The target was large ribosomal subunit protein bL9 from Candidatus Kaiserbacteria.

Target sequence: MQVILLRDVTGIGQKGSVKNVSDGHALNYLIPNRLVEMATPEKIKEYEKQKADDAAAAAQKEKEWTELAKHIDGKKIEMKANAGKQGHLYEKISGGHIATAIREQLKITIPPDAVAPKMSIKEIGEWPVEIKLGIHKATIIVTVKS

Starting minibinder: SSREELEALYKALFKAYRDFIDAVENWRNEVEYNGGEEEVEEADEIAEELERVARKVFVRAVRRIEELEEEAQ

Predicted complex (target, then binder):
Amino acid sequence: MQVILLRDVTGIGQKGSVKNVSDGHALNYLIPNRLVEMATPEKIKEYEKQKADDAAAAAQKEKEWTELAKHIDGKKIEMKANAGKQGHLYEKISGGHIATAIREQLKITIPPDAVAPKMSIKEIGEWPVEIKLGIHKATIIVTVKS
Amino acid sequence: SSREELEALYKALFKAYRDFIDAVENWRNEVEYNGGEEEVEEADEIAEELERVARKVFVRAVRRIEELEEEAQ
Repeated sequence: MQVILLRDVTGIGQKGSVKNVSDGHALNYLIPNRLVEMATPEKIKEYEKQKADDAAAAAQKEKEWTELAKHIDGKKIEMKANAGKQGHLYEKISGGHIATAIREQLKITIPPDAVAPKMSIKEIGEWPVEIKLGIHKATIIVTVKS
Repeated sequence: SSREELEALYKALFKAYRDFIDAVENWRNEVEYNGGEEEVEEADEIAEELERVARKVFVRAVRRIEELEEEAQ
């Protein structure tokens, strides 16, 4: 019988997929353990429509990331920070601080992880910073002044 | 025009920088996947130096292009 997986099931498939399994396996194990549900024609249509809608939304998001990456590539922002006489910052500037500055100064929305969490700036100066937007990347210059 | 040439150079410079950083990181990841602990530590040190030098050269080049753009106006 055809079943819709309610979660990932090793050896059968991923959550949300439609699979053909033996009637005995479905009725005696998979359905009772809430691993799958019976795939009626109506349920299959709903699932396929939801998959198509999800794929269209993902494609639209990637298109938006492409356009955003082109827009911000080469842009500059400035950040003030406290530094010693040799230009070392008393507190490093993290990826999160940079993401906030990007949003505020460039007036754009970016994912929370668009600037790598390990990214940090520890000195005054001009710093190229990579921005990841889906599969696309842009580079901005962050000028850190005291 | 010279302004169009400088803009093209600016974009090419950003792309070259990204491609170089990506190449260094890909190499470091290959060593991490295949190498022992000492090899990984050495690769990390080399990658950090390469990226540090590339950043300094890149920033200098960007500043120079910007100076040329101002002179062309």

All structures and binding effects described here were computed, not measured, and may be mistaken.

## Step 1: Tyr17

The change p.Tyr17Phe removed the hydroxyl from a ring in the binder's first helix that rested against the target's Pro128. Predicted affinity fell sharply, and no reliable complex emerged. The hydroxyl apparently mattered, although the packing contact did not explain why.

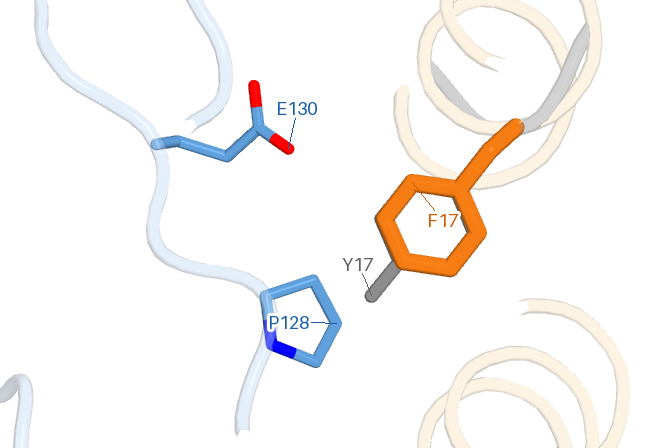
The p.Tyr17Phe variant overlaid on the earlier pose near target Pro128 and Glu130, with the old side chain gray, the new one orange and target residues blue. Here and below, any dashes link polar atoms that lie close in one sampled model; a bond that most other predictions lack is treated as absent in the text.

## Step 2: Glu66

Glu66, in the binder's second helix, formed a salt bridge with the target's Lys76. With p.Glu66Gln, predicted affinity dropped steeply and the binding mode became uncertain. Glutamine has nearly the same shape but no charge, which pointed to electrostatic attraction as the missing ingredient.

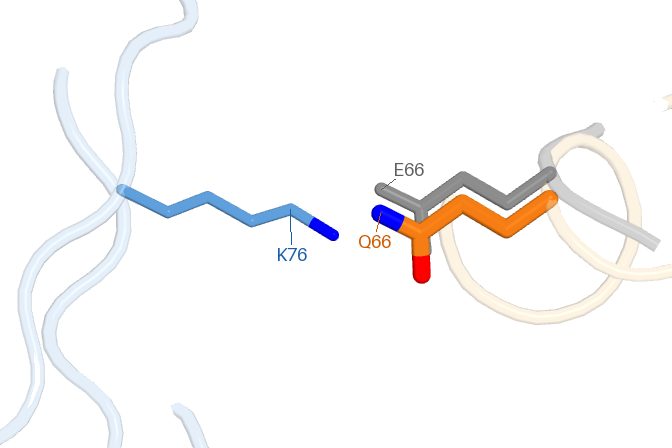
The p.Glu66Gln variant overlaid on the earlier pose beside target Lys76.

## Step 3: Val59

The change p.Val59Ile enlarged a second-helix side chain that lay against the target's Glu126. Predicted affinity rose, and the variant became the current lead. Ile59 kept that contact and also reached target Pro128 and Ile141, while binder Tyr10 settled against target Gly74. The added carbon probably filled spare room over a nonpolar patch.

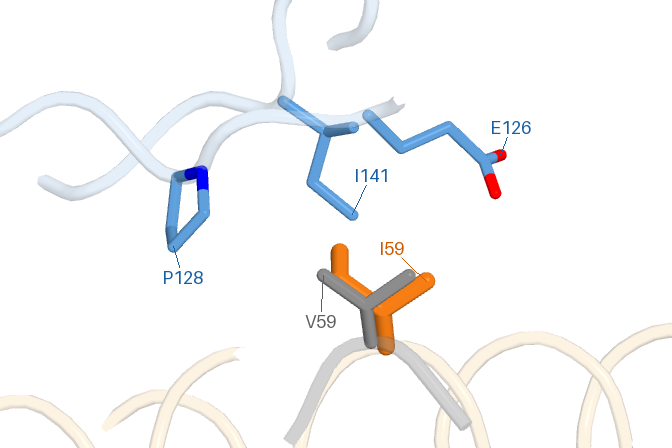
The p.Val59Ile change with target Glu126, Pro128 and Ile141.

## Step 4: Phe14

In the first helix, Phe14 covered the target's Gly74, Thr139 and Ile141. Replacing it through p.Phe14Leu raised predicted affinity, and the change was carried forward. Leu14 retained Gly74 and Thr139 but not Ile141, and binder Tyr17 lost touch with Thr139. However, binder Tyr10 gained target Lys76, and binder Lys11 hydrogen-bonded to the backbone of target Asp73. A smaller hydrophobic residue may have let the helix seat better.

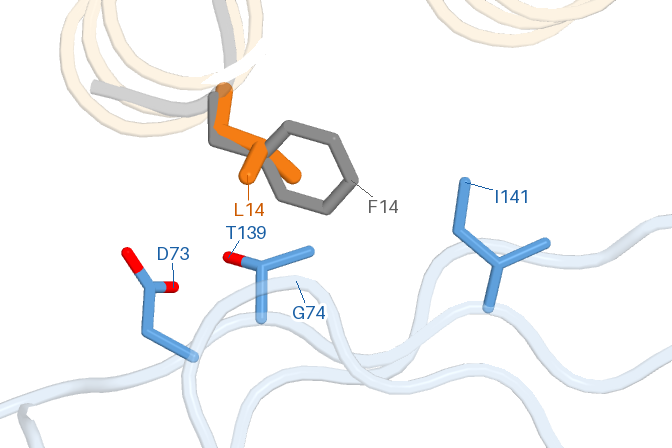
The p.Phe14Leu change with target Asp73, Gly74, Thr139 and Ile141.

## Step 5: Val62

The change p.Val62Leu lengthened a second-helix residue that only grazed the target's Lys76 in the current lead. A large fall in predicted affinity followed. Leu62 merely brushed target Ile141, and binder Tyr10 lost its packing on target Gly74 and Lys76, along with its hydrogen bond to the Gly74 backbone. Leucine may have crowded Tyr10 out, a cost that a new salt bridge from binder Glu25 to target Lys118 did not offset.

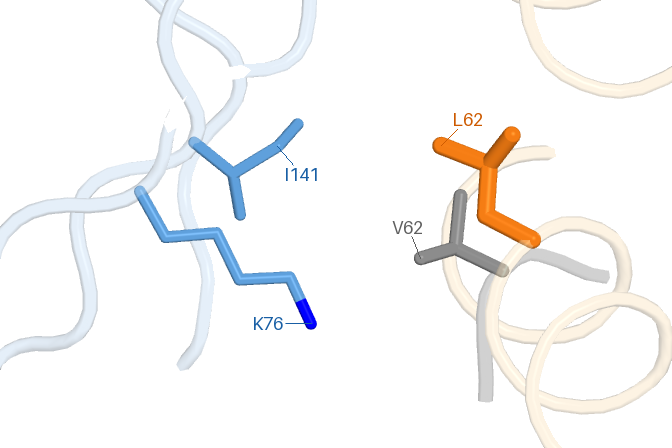
The p.Val62Leu change with target Lys76 and Ile141.

## Step 6: Leu14 and Phe58

The pair p.Leu14Asn/p.Phe58His altered both helices, where Leu14 touched the target's Gly74 and Thr139, and Phe58 its Pro128 and Ile141. Predicted affinity fell far below that of the current lead, with no dependable placement of the binder. Burying polar groups on this largely nonpolar surface was probably costly, though neither change was tested alone.

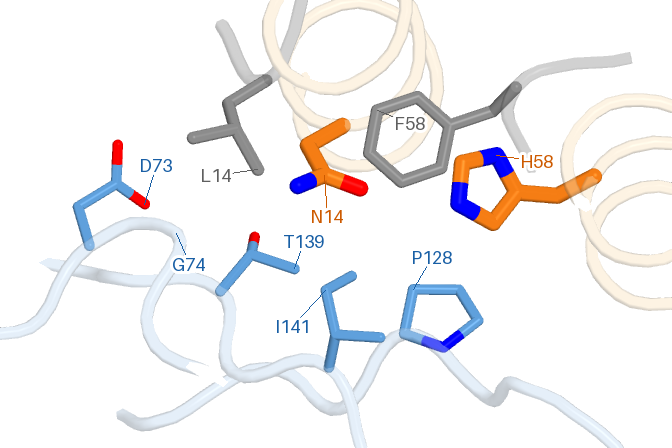
The p.Leu14Asn/p.Phe58His changes with target Asp73, Gly74, Pro128, Thr139 and Ile141.

## Step 7: Glu66

Besides pairing with the target's Lys76, binder Glu66 sat near the like-charged target Glu126. The substitution p.Glu66Met lowered predicted affinity. Met66 lay along Lys76, while binder Leu14 slipped off target Gly74. Nonpolar contact with the lysine seemed only a partial replacement for the salt bridge, even with the repulsion removed.

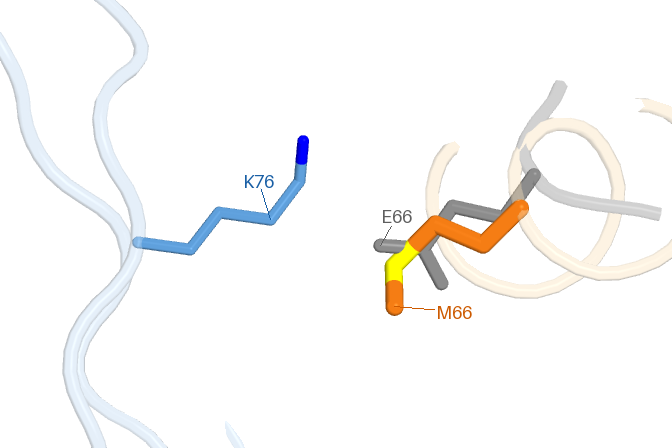
The p.Glu66Met change beside target Lys76.

## Step 8: Tyr10

Tyr10, in the first helix, leaned on the target's Gly74 and Lys76 and hydrogen-bonded to the Gly74 backbone. After p.Tyr10Trp, predicted affinity declined steeply. Trp10 kept the packing and reached target Ile141, but the hydrogen bond vanished and binder Ile59 lost Ile141. The larger ring seemingly gave up a well-placed polar link and displaced a useful neighbor.

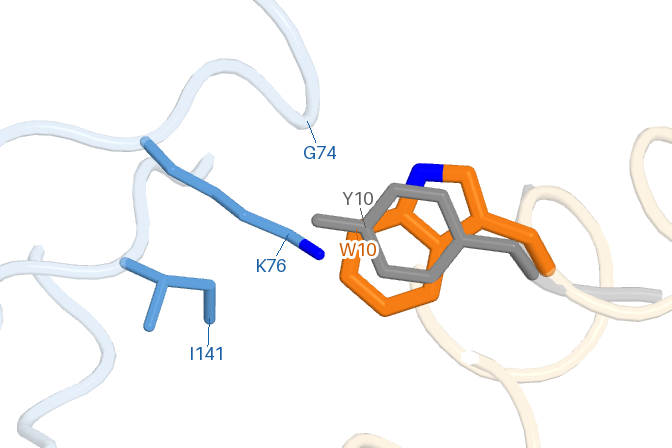
The p.Tyr10Trp change with target Gly74, Lys76 and Ile141.

## Step 9: Arg55

The change p.Arg55Tyr put an aromatic ring where a second-helix arginine lay across the target's Trp127 and Pro128. Predicted affinity fell heavily, leaving the arrangement of the complex unresolved. A broad, rigid ring may not have fitted where a flexible chain could.

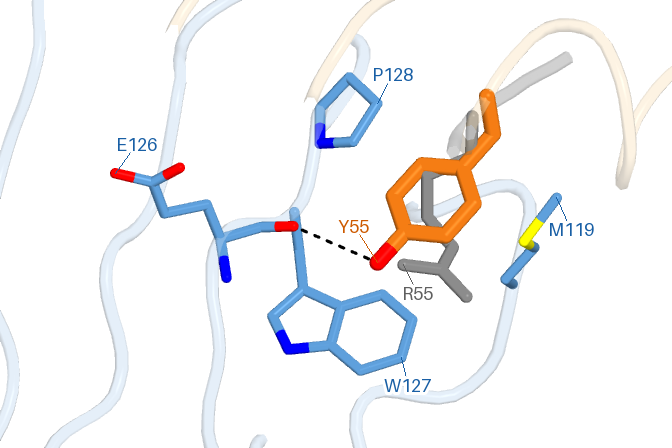
The p.Arg55Tyr change with target Met119, Glu126, Trp127 and Pro128.

## Step 10: Arg18 and Glu66

Two charged binder residues were replaced in p.Arg18His/p.Glu66Lys. Arg18, in the first helix, had a salt bridge to the target's Asp73, a hydrogen bond to its Thr139 and packing on its Lys137, while Glu66 paired with its Lys76. The fall in predicted affinity was large, and no convincing pose was found. Histidine probably lacked arginine's reach and charge, and Lys66 would have faced another positive group. Either could have been responsible.

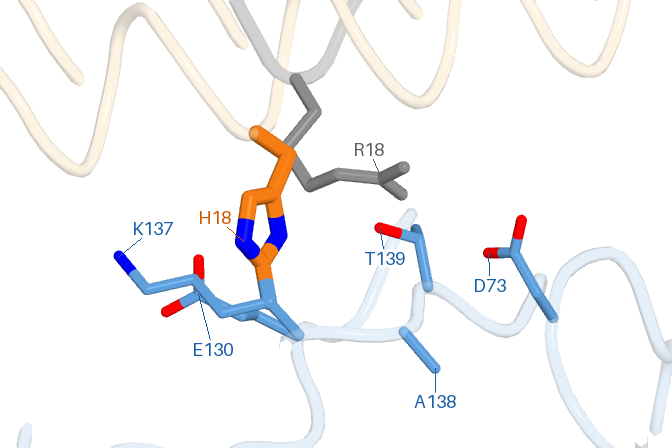
The p.Arg18His change with target Asp73, Glu130, Lys137, Ala138 and Thr139.

## Step 11: Arg55 and Ile59

In p.Arg55Phe/p.Ile59Val, a ring replaced the arginine on the target's Trp127 and Pro128, and valine returned where Ile59 spanned its Glu126, Pro128 and Ile141. Predicted affinity dropped markedly, and the binder could not be placed with confidence. Both changes were suspect, since one echoed the tyrosine of step 9 and the other undid step 3.

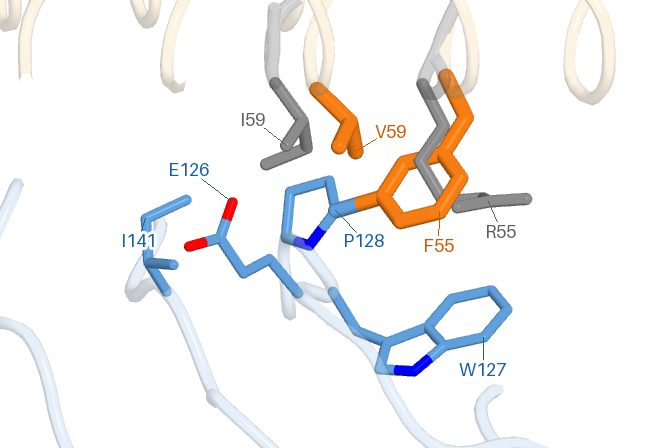
The p.Arg55Phe/p.Ile59Val changes with target Glu126, Trp127, Pro128 and Ile141.

## Step 12: Arg55 and Phe58

The pair p.Arg55Val/p.Phe58Leu shrank the binder residues flanking the target's Pro128, of which Arg55 also touched target Trp127 and Phe58 target Ile141. Predicted affinity rose, making this variant the current lead. Val55 preserved the arginine's contacts, whereas Leu58 kept only Pro128. Binder Arg18 gained target Ala138, binder Lys11 traded its hydrogen bond for packing on target Asp73, and binder Leu14 left target Gly74. Compact aliphatic groups may have fitted the proline more snugly, but the gain could not be assigned to either change.

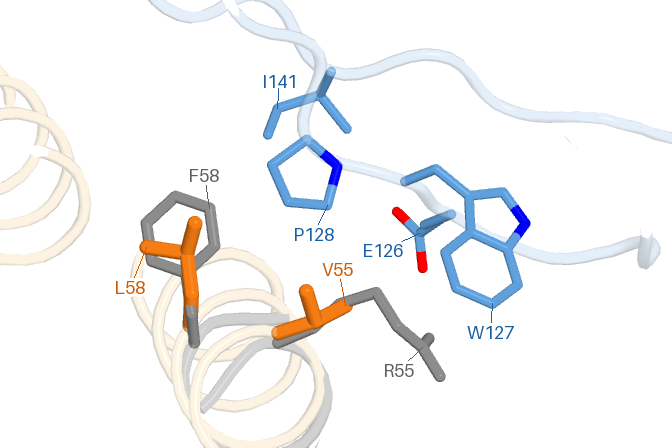
The p.Arg55Val/p.Phe58Leu changes with target Glu126, Trp127, Pro128 and Ile141.

## Step 13: Lys11

The change p.Lys11Glu reversed the charge of the first-helix residue resting on the target's Asp73. Predicted affinity plunged, and the model offered no trustworthy complex. Repulsion between neighboring carboxylates was the likely cause.

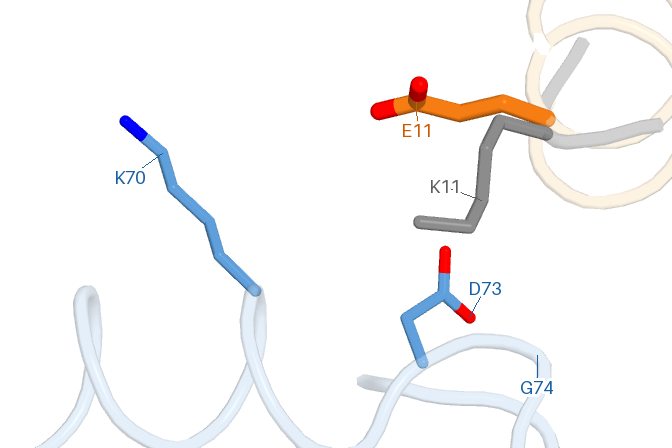
The p.Lys11Glu variant overlaid on the earlier pose near target Lys70, Asp73 and Gly74.

## Step 14: Leu58

Binder Leu58 sat against the target's Pro128, and p.Leu58Ile moved its branch point closer to the backbone. This brought a fall in predicted affinity. Ile58 still met Pro128, but binder Tyr10 lost target Lys76. Binder Arg18 came against target Glu130, and binder Asp22 moved away from that like charge. The altered shape may have shifted the binder, though these mixed effects gave no clear explanation.

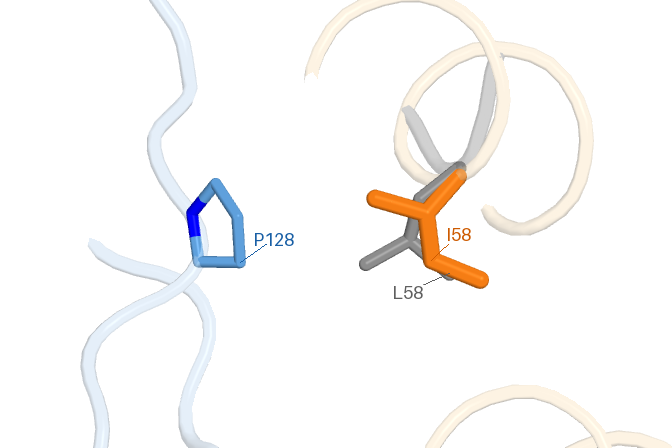
The p.Leu58Ile change beside target Pro128.

## Step 15: Val57 and Glu66

The pair p.Val57Ala/p.Glu66Asp trimmed second-helix Val57, which had no lasting target contact, and shortened the acid paired with the target's Lys76. Predicted affinity held about level, so the current lead was retained. Ala57 likewise made no steady contact, and Asp66 kept the salt bridge and avoided target Glu126, though binder Tyr10 lost Lys76. Charge appeared to matter more than length at position 66.

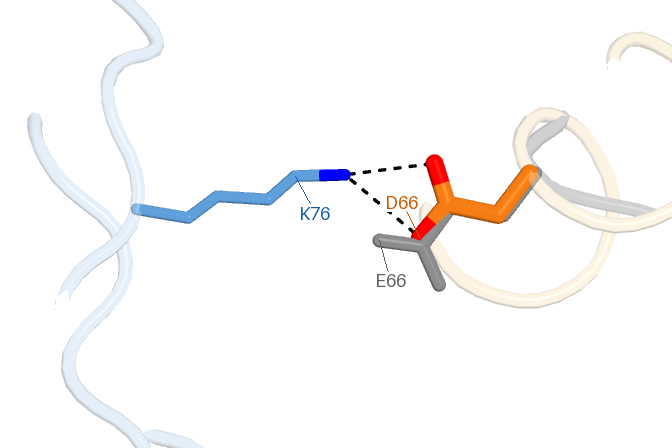
The p.Glu66Asp change beside target Lys76.

## Step 16: Glu66

With p.Glu66Val, a short hydrophobic residue replaced the binder's salt-bridge partner for target Lys76. Predicted affinity fell sharply, and no well-defined pose remained. Valine offered no charge and probably too little reach to lie along the lysine as methionine had.

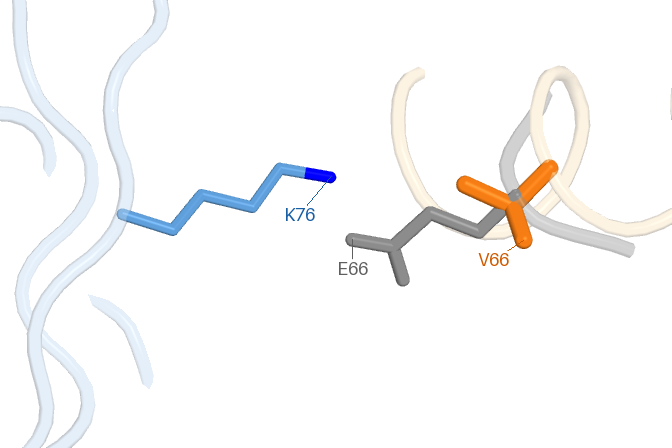
The p.Glu66Val variant overlaid on the earlier pose beside target Lys76.

## The final design and the target's preferences

The best design came from step 12 and carried p.Phe14Leu/p.Arg55Val/p.Phe58Leu/p.Val59Ile. Its interface was modelled with confidence, and its predicted affinity was far above that of the starting binder.

Final sequence: SSREELEALYKALLKAYRDFIDAVENWRNEVEYNGGEEEVEEADEIAEELERVAVKVLIRAVRRIEELEEEAQ

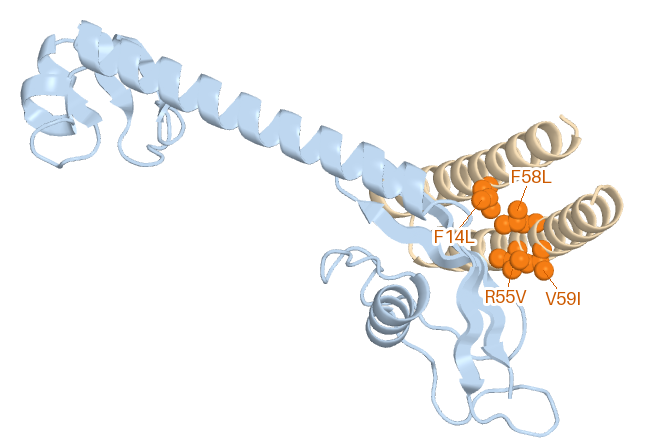
The final complex, with the target pale blue, the binder pale orange and side chains that differ from the start as orange spheres.

The predictions favored modestly sized aliphatic side chains over the target's strands: binder Leu14 on Thr139, Val55 and Leu58 around Pro128, and Ile59 reaching Ile141. They also favored binder tyrosines at position 10, hydrogen-bonded to the target's Gly74 backbone, and at position 17, against its Pro128.

Around this core, the modelled interface relied on complementary charges, most clearly an acid at binder position 66 for target Lys76. Binder Lys11 and Arg18 met target Asp73, while binder Asp22 and Arg63, neither of them varied, paired with target Lys137 and Glu126, respectively.

The predictions argued against extra bulk at binder positions 10 and 62, aromatic rings at 55, isoleucine at 58, polar residues at 14 and 58 together, an acid at 11, and losing either the hydroxyl at 17 or the negative charge at 66.